The target is phosphoribosylpyrophosphate synthetase from Bacteroidota, or possibly one domain of it.

Target sequence: MTLNGYDTLVEASNDLRKRGFTARYELKGNKLENIETHKTYQPEDLQIVEYHRFEGKSNPADSAIIFALEMIGEEEKGTVIMNYSSEVNMDLFAFMDKVRIKPSVSD

Starting binder sequence: SEEPLRMVELLVDMGLVMYPKANDESLEVFAKYLENYVKKLGPKQRKKVLAYLKRMAREARRKAKTEEEKEKLERLLEVFERIEELLQ

Folding the sequences together gives this model.
């Protein structure tokens, strides 16, 4: 089940940035790196606040997931994107499998 | 708790993005992660996951374009079938 209220990845990214998820992360080896500060994080440093999957209506290559992440114990928030058929997707999968999903209000 | 359900949903969503480059070893790792969380689900949650898997398989089949994509998709869907058997 997705929580996707956005039409496109760009819309989601823009809105998440307005909501304070301003850091951008990329997987480097087995750690997640803030691409602006070059700080790295382990899965236990983070929580998934929400994610949105885009199915690529006409072209599956437009499929992606954007994750909104919060740093545990710090104010930093940001996003990481998993793109369709990326070569690093298995490494990103292994990383994200270890990241806890933040409890929702409806739980 | 709701954590196993949310992880199952996330793992399924990640599988739907990653499958074109997955090999057999990667798919087996993926399947084992799914199996671990699925075993923690209650009956109501199992129904939700079962319905989601069936819907996503149907939608993914409609969208796969190349023969390579269709072949890789069927490999992912074999994993989904294993999970569906565990859910029933």
């Amino acid at each position: 089940m997705t929580l996707n209220g956005y039409d496109t990845l760009v819309e989601a990214s823009n809105d998440l940035r307005k909501r304070g998820f301003t850091a951008r992360y990329e997987l480097k080896g087995n750690k997640l790196e803030n691409i602006e500060t070059h700080k790295t994080y382990q899965p236990e440093d983070l929580q998934i606040v929400e994610y949105h999957r885009f199915e690529g209506k006409s072209n599956p290559a437009d499929s992606a997931i954007i994750f909104a992440l919060e740093m545990i114990g710090e104010e930093e928030k940001g996003t990481v994107i998993m793109n369709y058929s990326s070569e690093v997707n298995m490494d990103l999968f292994a990383f994200m499998d270890k990241v806890r999903i933040k409890p929702s209000v409806s739980d | 708790s709701e954590e196993p359900l949310r992880m199952v949903e996330l793992l399924v969503d990640m599988g739907l993005v990653m499958y074109p480059k997955a090999n057999d070893e990667s798919l087996e790792v993926f399947a084992k992660y799914l199996e671990n969380y699925v075993k923690k689900l209650g009956p109501k949650q199992r129904k939700k996951v079962l319905a989601y898997l069936k819907r996503m398989a149907r939608e993914a089949r409609r969208k796969a374009k190349t023969e390579e994509e269709k072949e890789k998709l069927e490999r992912l869907l074999e994993v989904f079938e294993r999970i569906e058997e565990l859910l029933q």

Every structure here is a prediction, and every effect on binding is computed from those structures rather than measured.

Round 1 tries M18Q in the binder's first helix, where the methionine rests against N89, M90 and F93 of a target helix. Computed binding goes down sharply, and the variant cannot be placed on the target with confidence. Glutamine is about as long as methionine, so the likely trouble is its polar amide, a poor partner for the greasy M90 and F93.

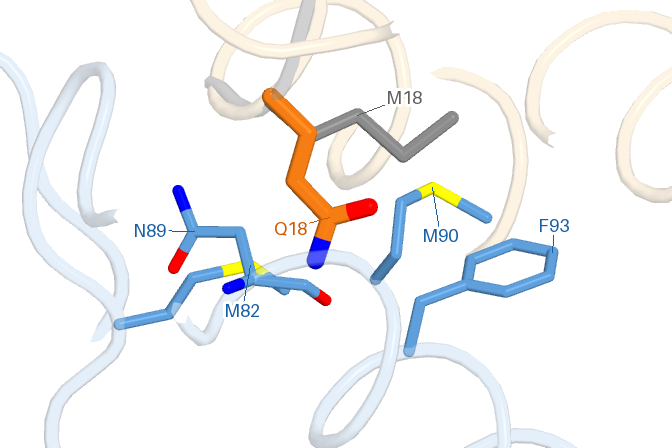
M18Q, overlaid on the earlier pose near target M82, N89, M90 and F93, with the old side chain in gray, the new one in orange and target residues in blue. In every panel, a dashed line is a polar contact in that particular model; the discussion ignores those that don't recur across predictions.

Round 2 combines Y19K/Y33W. Binder Y19 lies against the target's Y84 and hydrogen bonds to it, while Y33, in the second helix, covers target F93 and D97. The pair is predicted to destabilize the complex severely. No reliable pose emerges, and either the lost ring at 19 or the bulkier one at 33 could be responsible.

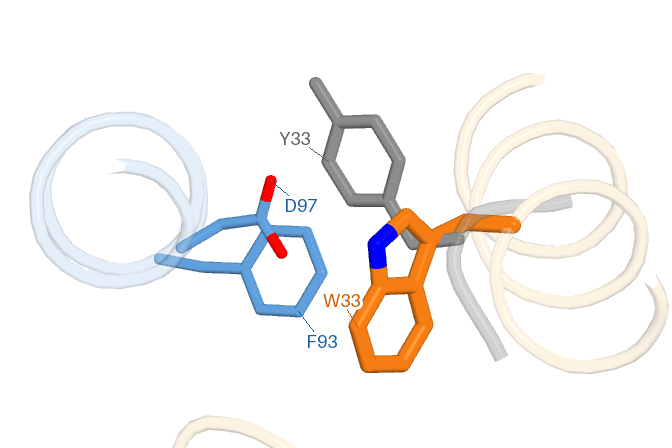
Y33W, overlaid on the earlier pose beside target F93 and D97.

In round 3, R6K replaces a first-helix arginine that touches target I101 and P103 and hydrogen bonds to the backbone of K102. Computed binding hardly moves. Lysine keeps only the I101 contact, which suggests that the others contribute little. The starting design remains the baseline.

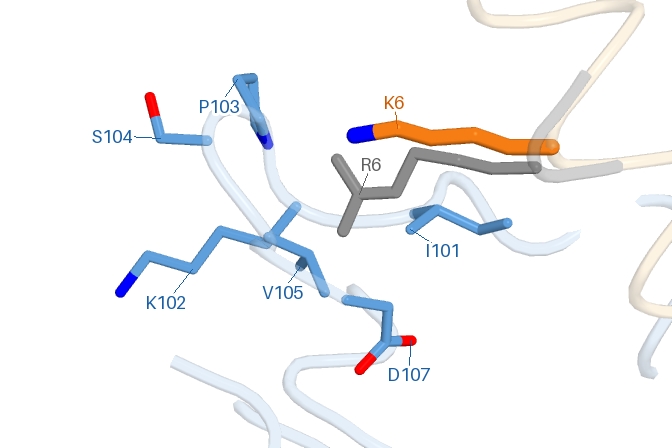
R6K beside the target stretch from I101 to V105, along with D107.

Round 4 tests M14Y. This binder methionine reaches into a hydrophobic pocket lined by the target's I65, F67, M82, F93 and M96. The replacement is computed to be highly unfavorable. With no dependable pose the reason is an inference, but a rigid ring tipped with a hydroxyl probably cannot fit where a flexible, nonpolar chain does.

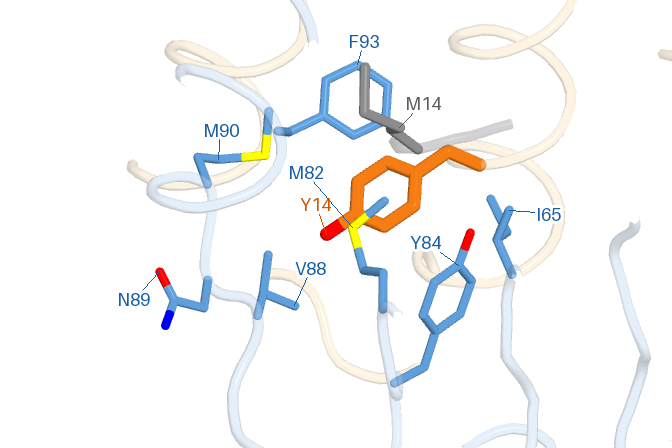
M14Y with target I65, M82, Y84, V88, N89, M90 and F93.

One helical turn away, round 5 makes L10M, where the leucine leans on Y51 and F67 of the target's strands. Computed binding goes up. Methionine keeps both aromatic partners and also reaches target I48, plausibly because its unbranched chain extends farther. Elsewhere, binder L16 meets target R53, and binder Y19 lets go of target Y84. L10M joins the baseline.

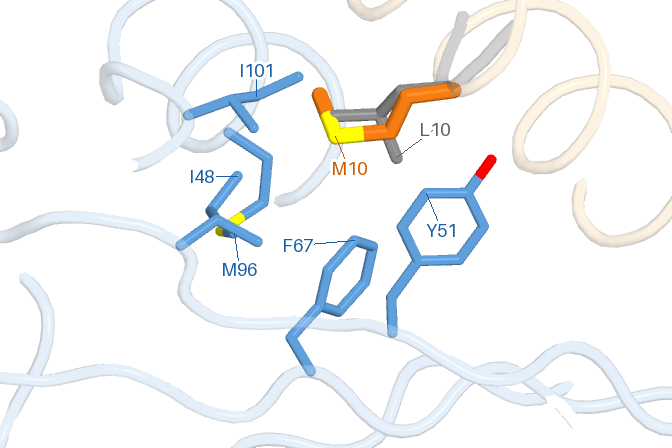
L10M among target I48, Y51, F67, M96 and I101.

Round 6 brings M7E, at a first-helix position that touches the target's D97 and I101. The change is computed to be neutral and is not kept. Glutamate holds on to I101 and loses D97, as might be expected between two acids, while binder L11 picks up contact with D97. The methionine's hydrophobicity seems dispensable here.

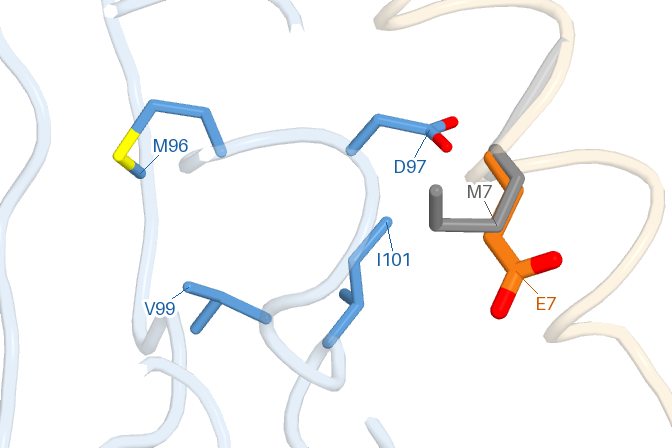
M7E next to target M96, D97, V99 and I101.

Round 7 tries R6Q, where the baseline arginine now contacts only target I101. Predicted stability stays about level. Glutamine touches the same isoleucine, so this position does not appear to need a positive charge. R6 stays.

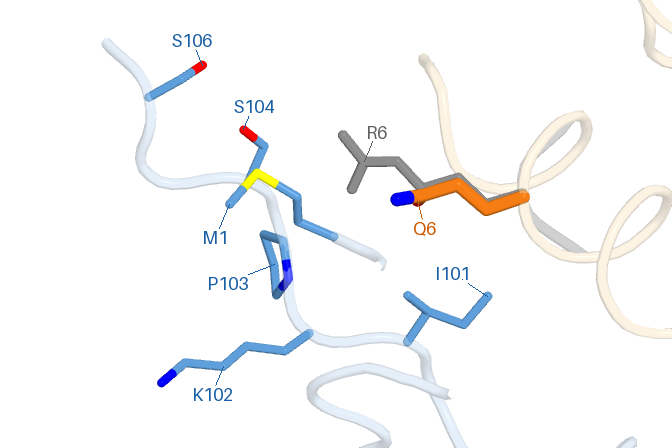
R6Q with target M1, I101, K102, P103, S104 and S106.

Round 8 makes Y19S at the end of the binder's first helix, where the tyrosine now just grazes target P60. This is predicted to destabilize the complex. Serine finds no lasting partner, and binder L16 and M18 lose touch with target R53 and F93, respectively. The ring may help hold this end of the helix in position, since its own slight contact hardly explains the loss.

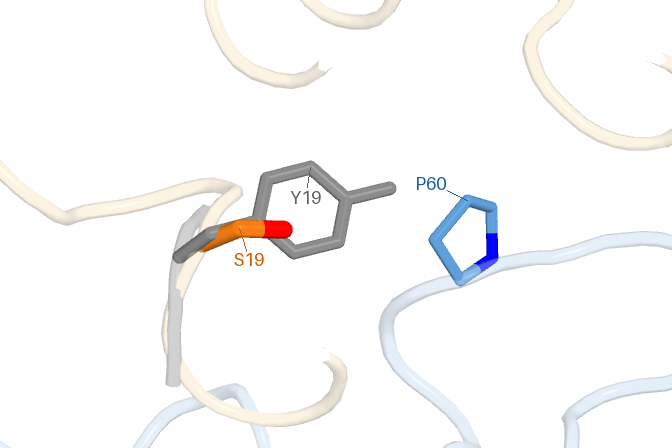
Y19S near target P60.

Round 9 pairs Y19R/E69L. Binder Y19 brushes target P60, and E69, in the fourth helix, sits against the same proline. Computed binding falls steeply, leaving no trustworthy pose. Removing the tyrosine again may be part of the problem, but its share cannot be separated from that of the new leucine.

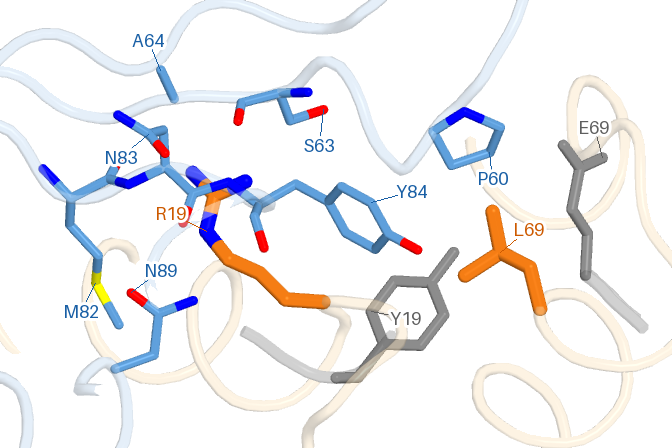
Y19R/E69L, overlaid on the earlier pose with target P60, S63, A64, M82, N83, Y84 and N89.

Round 10 tests F30M/K63R. F30, in the binder's second helix, contacts target F93, and K63, in the third, forms a salt bridge with target E55. Together they are computed to be favorable. Methionine keeps the F93 contact, and arginine keeps the salt bridge while also lying against E55. Binder M10 gains target M96, and binder Y37 gains target D97. Arginine's broad charged group may suit the glutamate better, or methionine may let the helices settle closer, but neither is tested alone. Both enter the baseline.

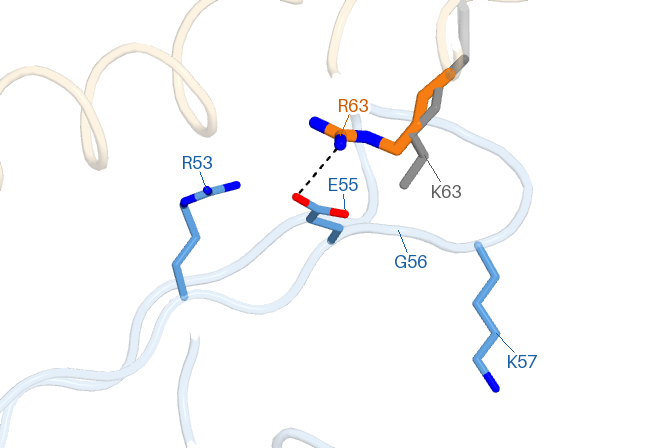
K63R with target R53, E55, G56 and K57.

Round 11 combines E9Q/Y19N in the first helix. The old residues make only glancing contact, E9 with target Y51 and Y19 with target P60. The predicted result is a strongly destabilized complex, with no well-defined placement of the binder. Such faint contacts do not explain so large a drop. Every variant lacking Y19 has fared worse, though E9Q could also contribute.

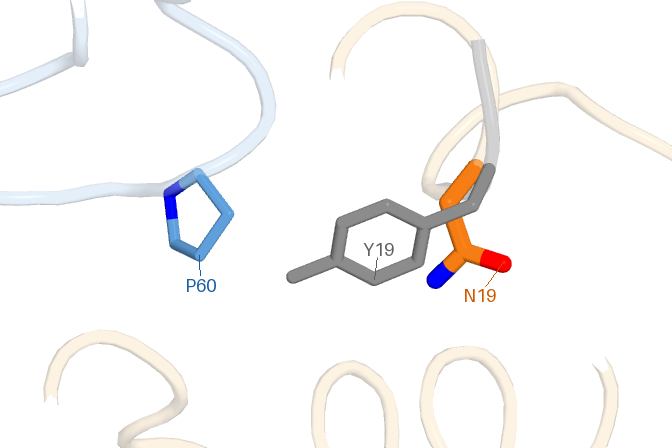
Y19N, overlaid on the earlier pose near target P60.

Round 12 reverses a charge with R6D. In the current baseline, the arginine touches target I101 and hydrogen bonds to the backbone of K102. Computed binding is essentially unchanged, and the replacement is set aside. Aspartate loses the hydrogen bond and only skims I101. With lysine, glutamine and aspartate all tolerated, position 6 looks peripheral.

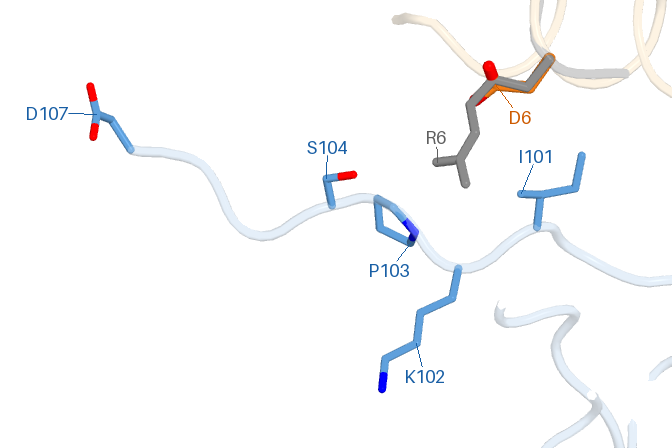
R6D beside target I101, K102, P103, S104 and D107.

Round 13 tries M7K, replacing the methionine that lies against target D97 and I101. The replacement is predicted to stabilize the complex. Lysine still runs along I101, and it now hydrogen bonds to the backbone of target M96, D97 and V99, where a helix gives way to a loop. The end of a helix exposes carbonyl oxygens, and lysine's positive tip probably caps them, which neither methionine nor glutamate can do. M7K is carried forward.

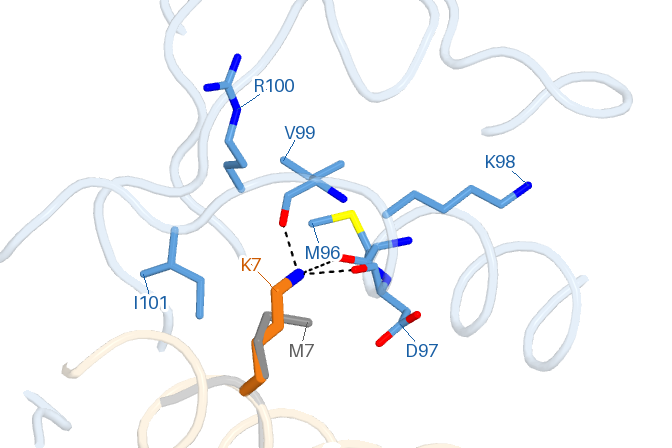
M7K with the target segment from M96 to I101.

Round 14 makes K7T, exchanging the lysine that bonds to the target backbone at M96, D97 and V99 and touches I101. Computed binding goes down. Threonine makes only marginal contact with D97 and I101, and those hydrogen bonds disappear. Polarity alone seems insufficient, as the site apparently rewards a long side chain ending in a positively charged donor.

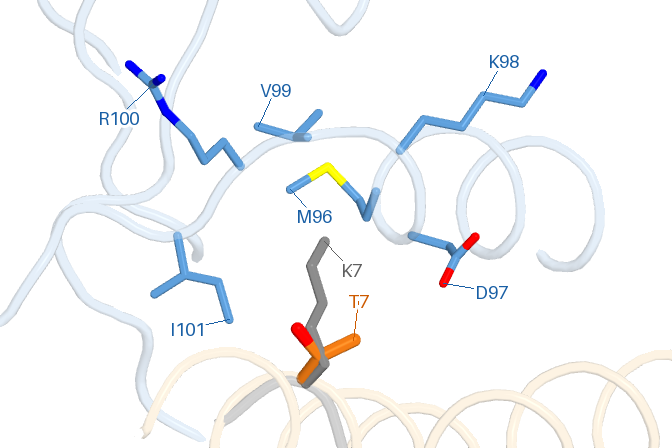
K7T with the target segment from M96 to I101.

Round 15 tests E3Q/Y37H. Binder E3, near the start of the first helix, hydrogen bonds to the backbone of target I101, while Y37, in the second helix, both touches and hydrogen bonds to target D97. Computed binding rises. Both hydrogen bonds survive, with glutamine also nestling against I101 and the smaller histidine making less contact with D97. Binder M14 gains target L92 and binder Y33 gains target A94, although M10 loses target I48. Removing a negative charge near the target's backbone carbonyls may help, but the credit belongs to the pair, which joins the baseline.

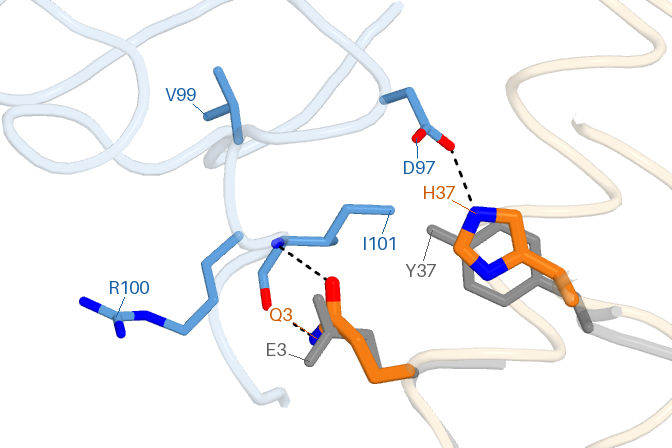
E3Q/Y37H with target D97, V99, R100 and I101.

Round 16 pairs K21T/Y33L. K21, in the loop after the binder's first helix, touches target Y84, and Y33 spans target F93, A94 and D97. The combination is computed to be neither favorable nor unfavorable, so the baseline stands. Threonine keeps Y84, and leucine keeps F93 and D97 while losing A94. Smaller side chains seem able to supply the contacts that matter here.

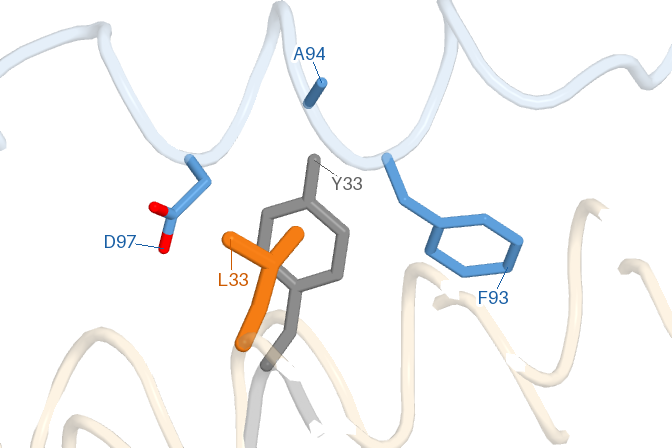
Y33L facing target F93, A94 and D97.

Round 17 tries M30L/Y33H in the second helix, where both old residues contact target F93 and Y33 also reaches A94 and D97. Computed binding holds steady. Leucine retains F93, and histidine touches F93 and D97, adding a hydrogen bond to the aspartate. The new bond may be offset by lost contacts, with target A94 and between binder M14 and target L92. Neither replacement is kept.

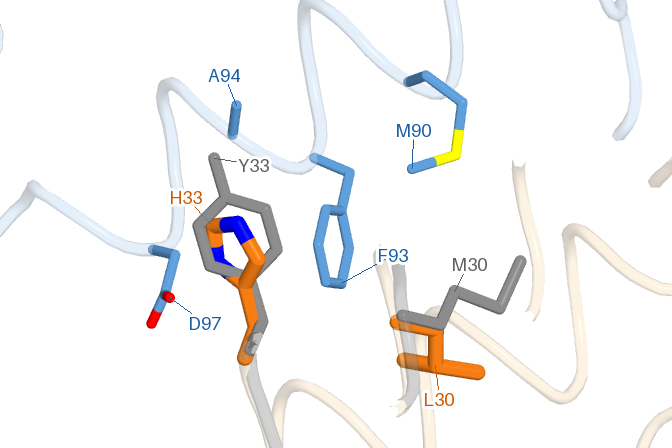
M30L/Y33H with target M90, F93, A94 and D97.

Round 18 makes Y33R alone, again replacing the tyrosine over target F93, A94 and D97. There is no appreciable change in predicted stability, and Y33 stays. Arginine lies along F93 and forms a salt bridge with D97, but gives up A94. An exposed salt bridge often barely repays the cost of stripping water from its charges, which may be the case here.

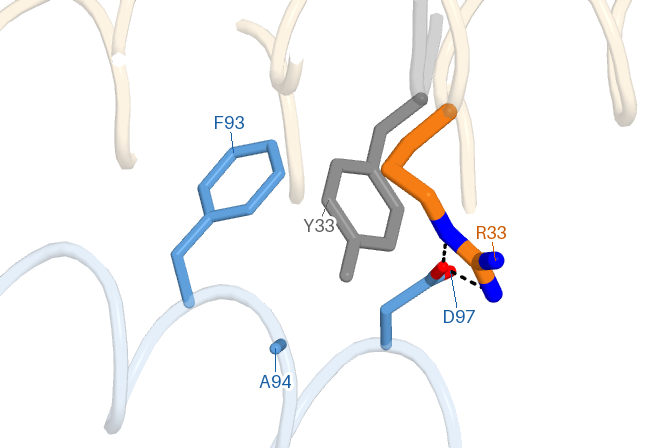
Y33R beside target F93, A94 and D97.

Round 19 combines Y33L/K48E. Y33 has the same target partners, F93, A94 and D97, while K48, in the binder's third helix, has no consistent contact with the target. The pair is computed to be neutral and is left out. Leucine again keeps F93 and D97, and the glutamate stays clear of the interface, which probably explains why reversing that charge matters so little.

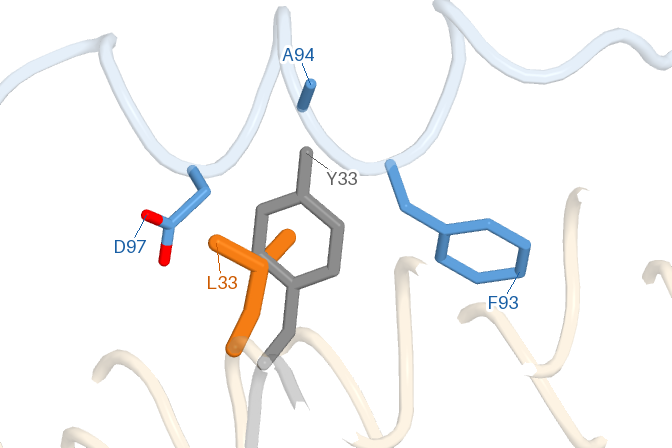
Y33L with target F93, A94 and D97.

The best design is the baseline from round 15, carrying E3Q/M7K/L10M/F30M/Y37H/K63R. Its computed binding is far above that of the starting design, and its interface is predicted with confidence.

Final binder sequence: SEQPLRKVEMLVDMGLVMYPKANDESLEVMAKYLENHVKKLGPKQRKKVLAYLKRMAREARRRAKTEEEKEKLERLLEVFERIEELLQ

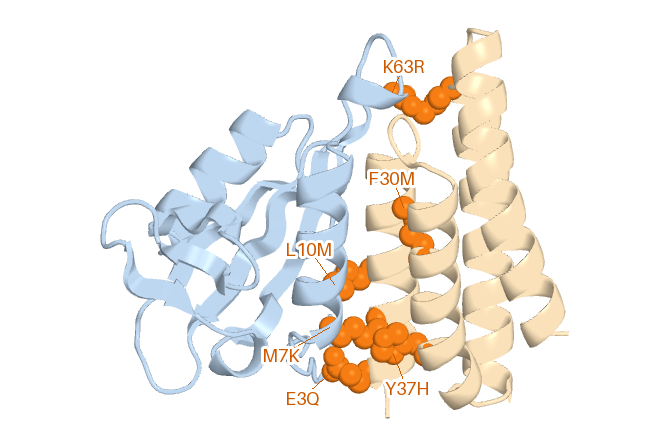
The whole final complex, with the target in pale blue, the binder in pale orange and side chains that differ from the start as orange spheres.

The predictions favor a binder whose first helix lays flexible, nonpolar side chains into the hydrophobic surface between the target's strands and its F93 helix. Methionine suits binder position 10, against target Y51, F67 and M96, position 14, in the pocket around I65, F67, M82 and F93, and position 18, against M90 and F93. Binder V17 extends this patch over target A64, I65 and M82, though it is never varied.

Around that core, the models favor polar groups with the reach to meet specific partners. The clearest is lysine at binder position 7, bonded to the backbone at the end of the target helix. The best design also matches binder Q3 with target I101, H37 with D97, and R63 with E55, and has methionine at 30 against F93, although these arrive in pairs and their separate value is unknown. Binder D13 retains its untested links to target Y51 and R53.

There is more freedom at binder position 6, which accepts either charge, and at 33, where leucine, histidine and arginine all maintain contact with target F93 and D97. An added hydrogen bond or salt bridge there brings no computed gain, and tryptophan remains suspect. The predictions argue against a bulky polar ring at 14, a polar amide at 18, a short side chain at 7, and giving up the tyrosine at 19, however modest its contact looks.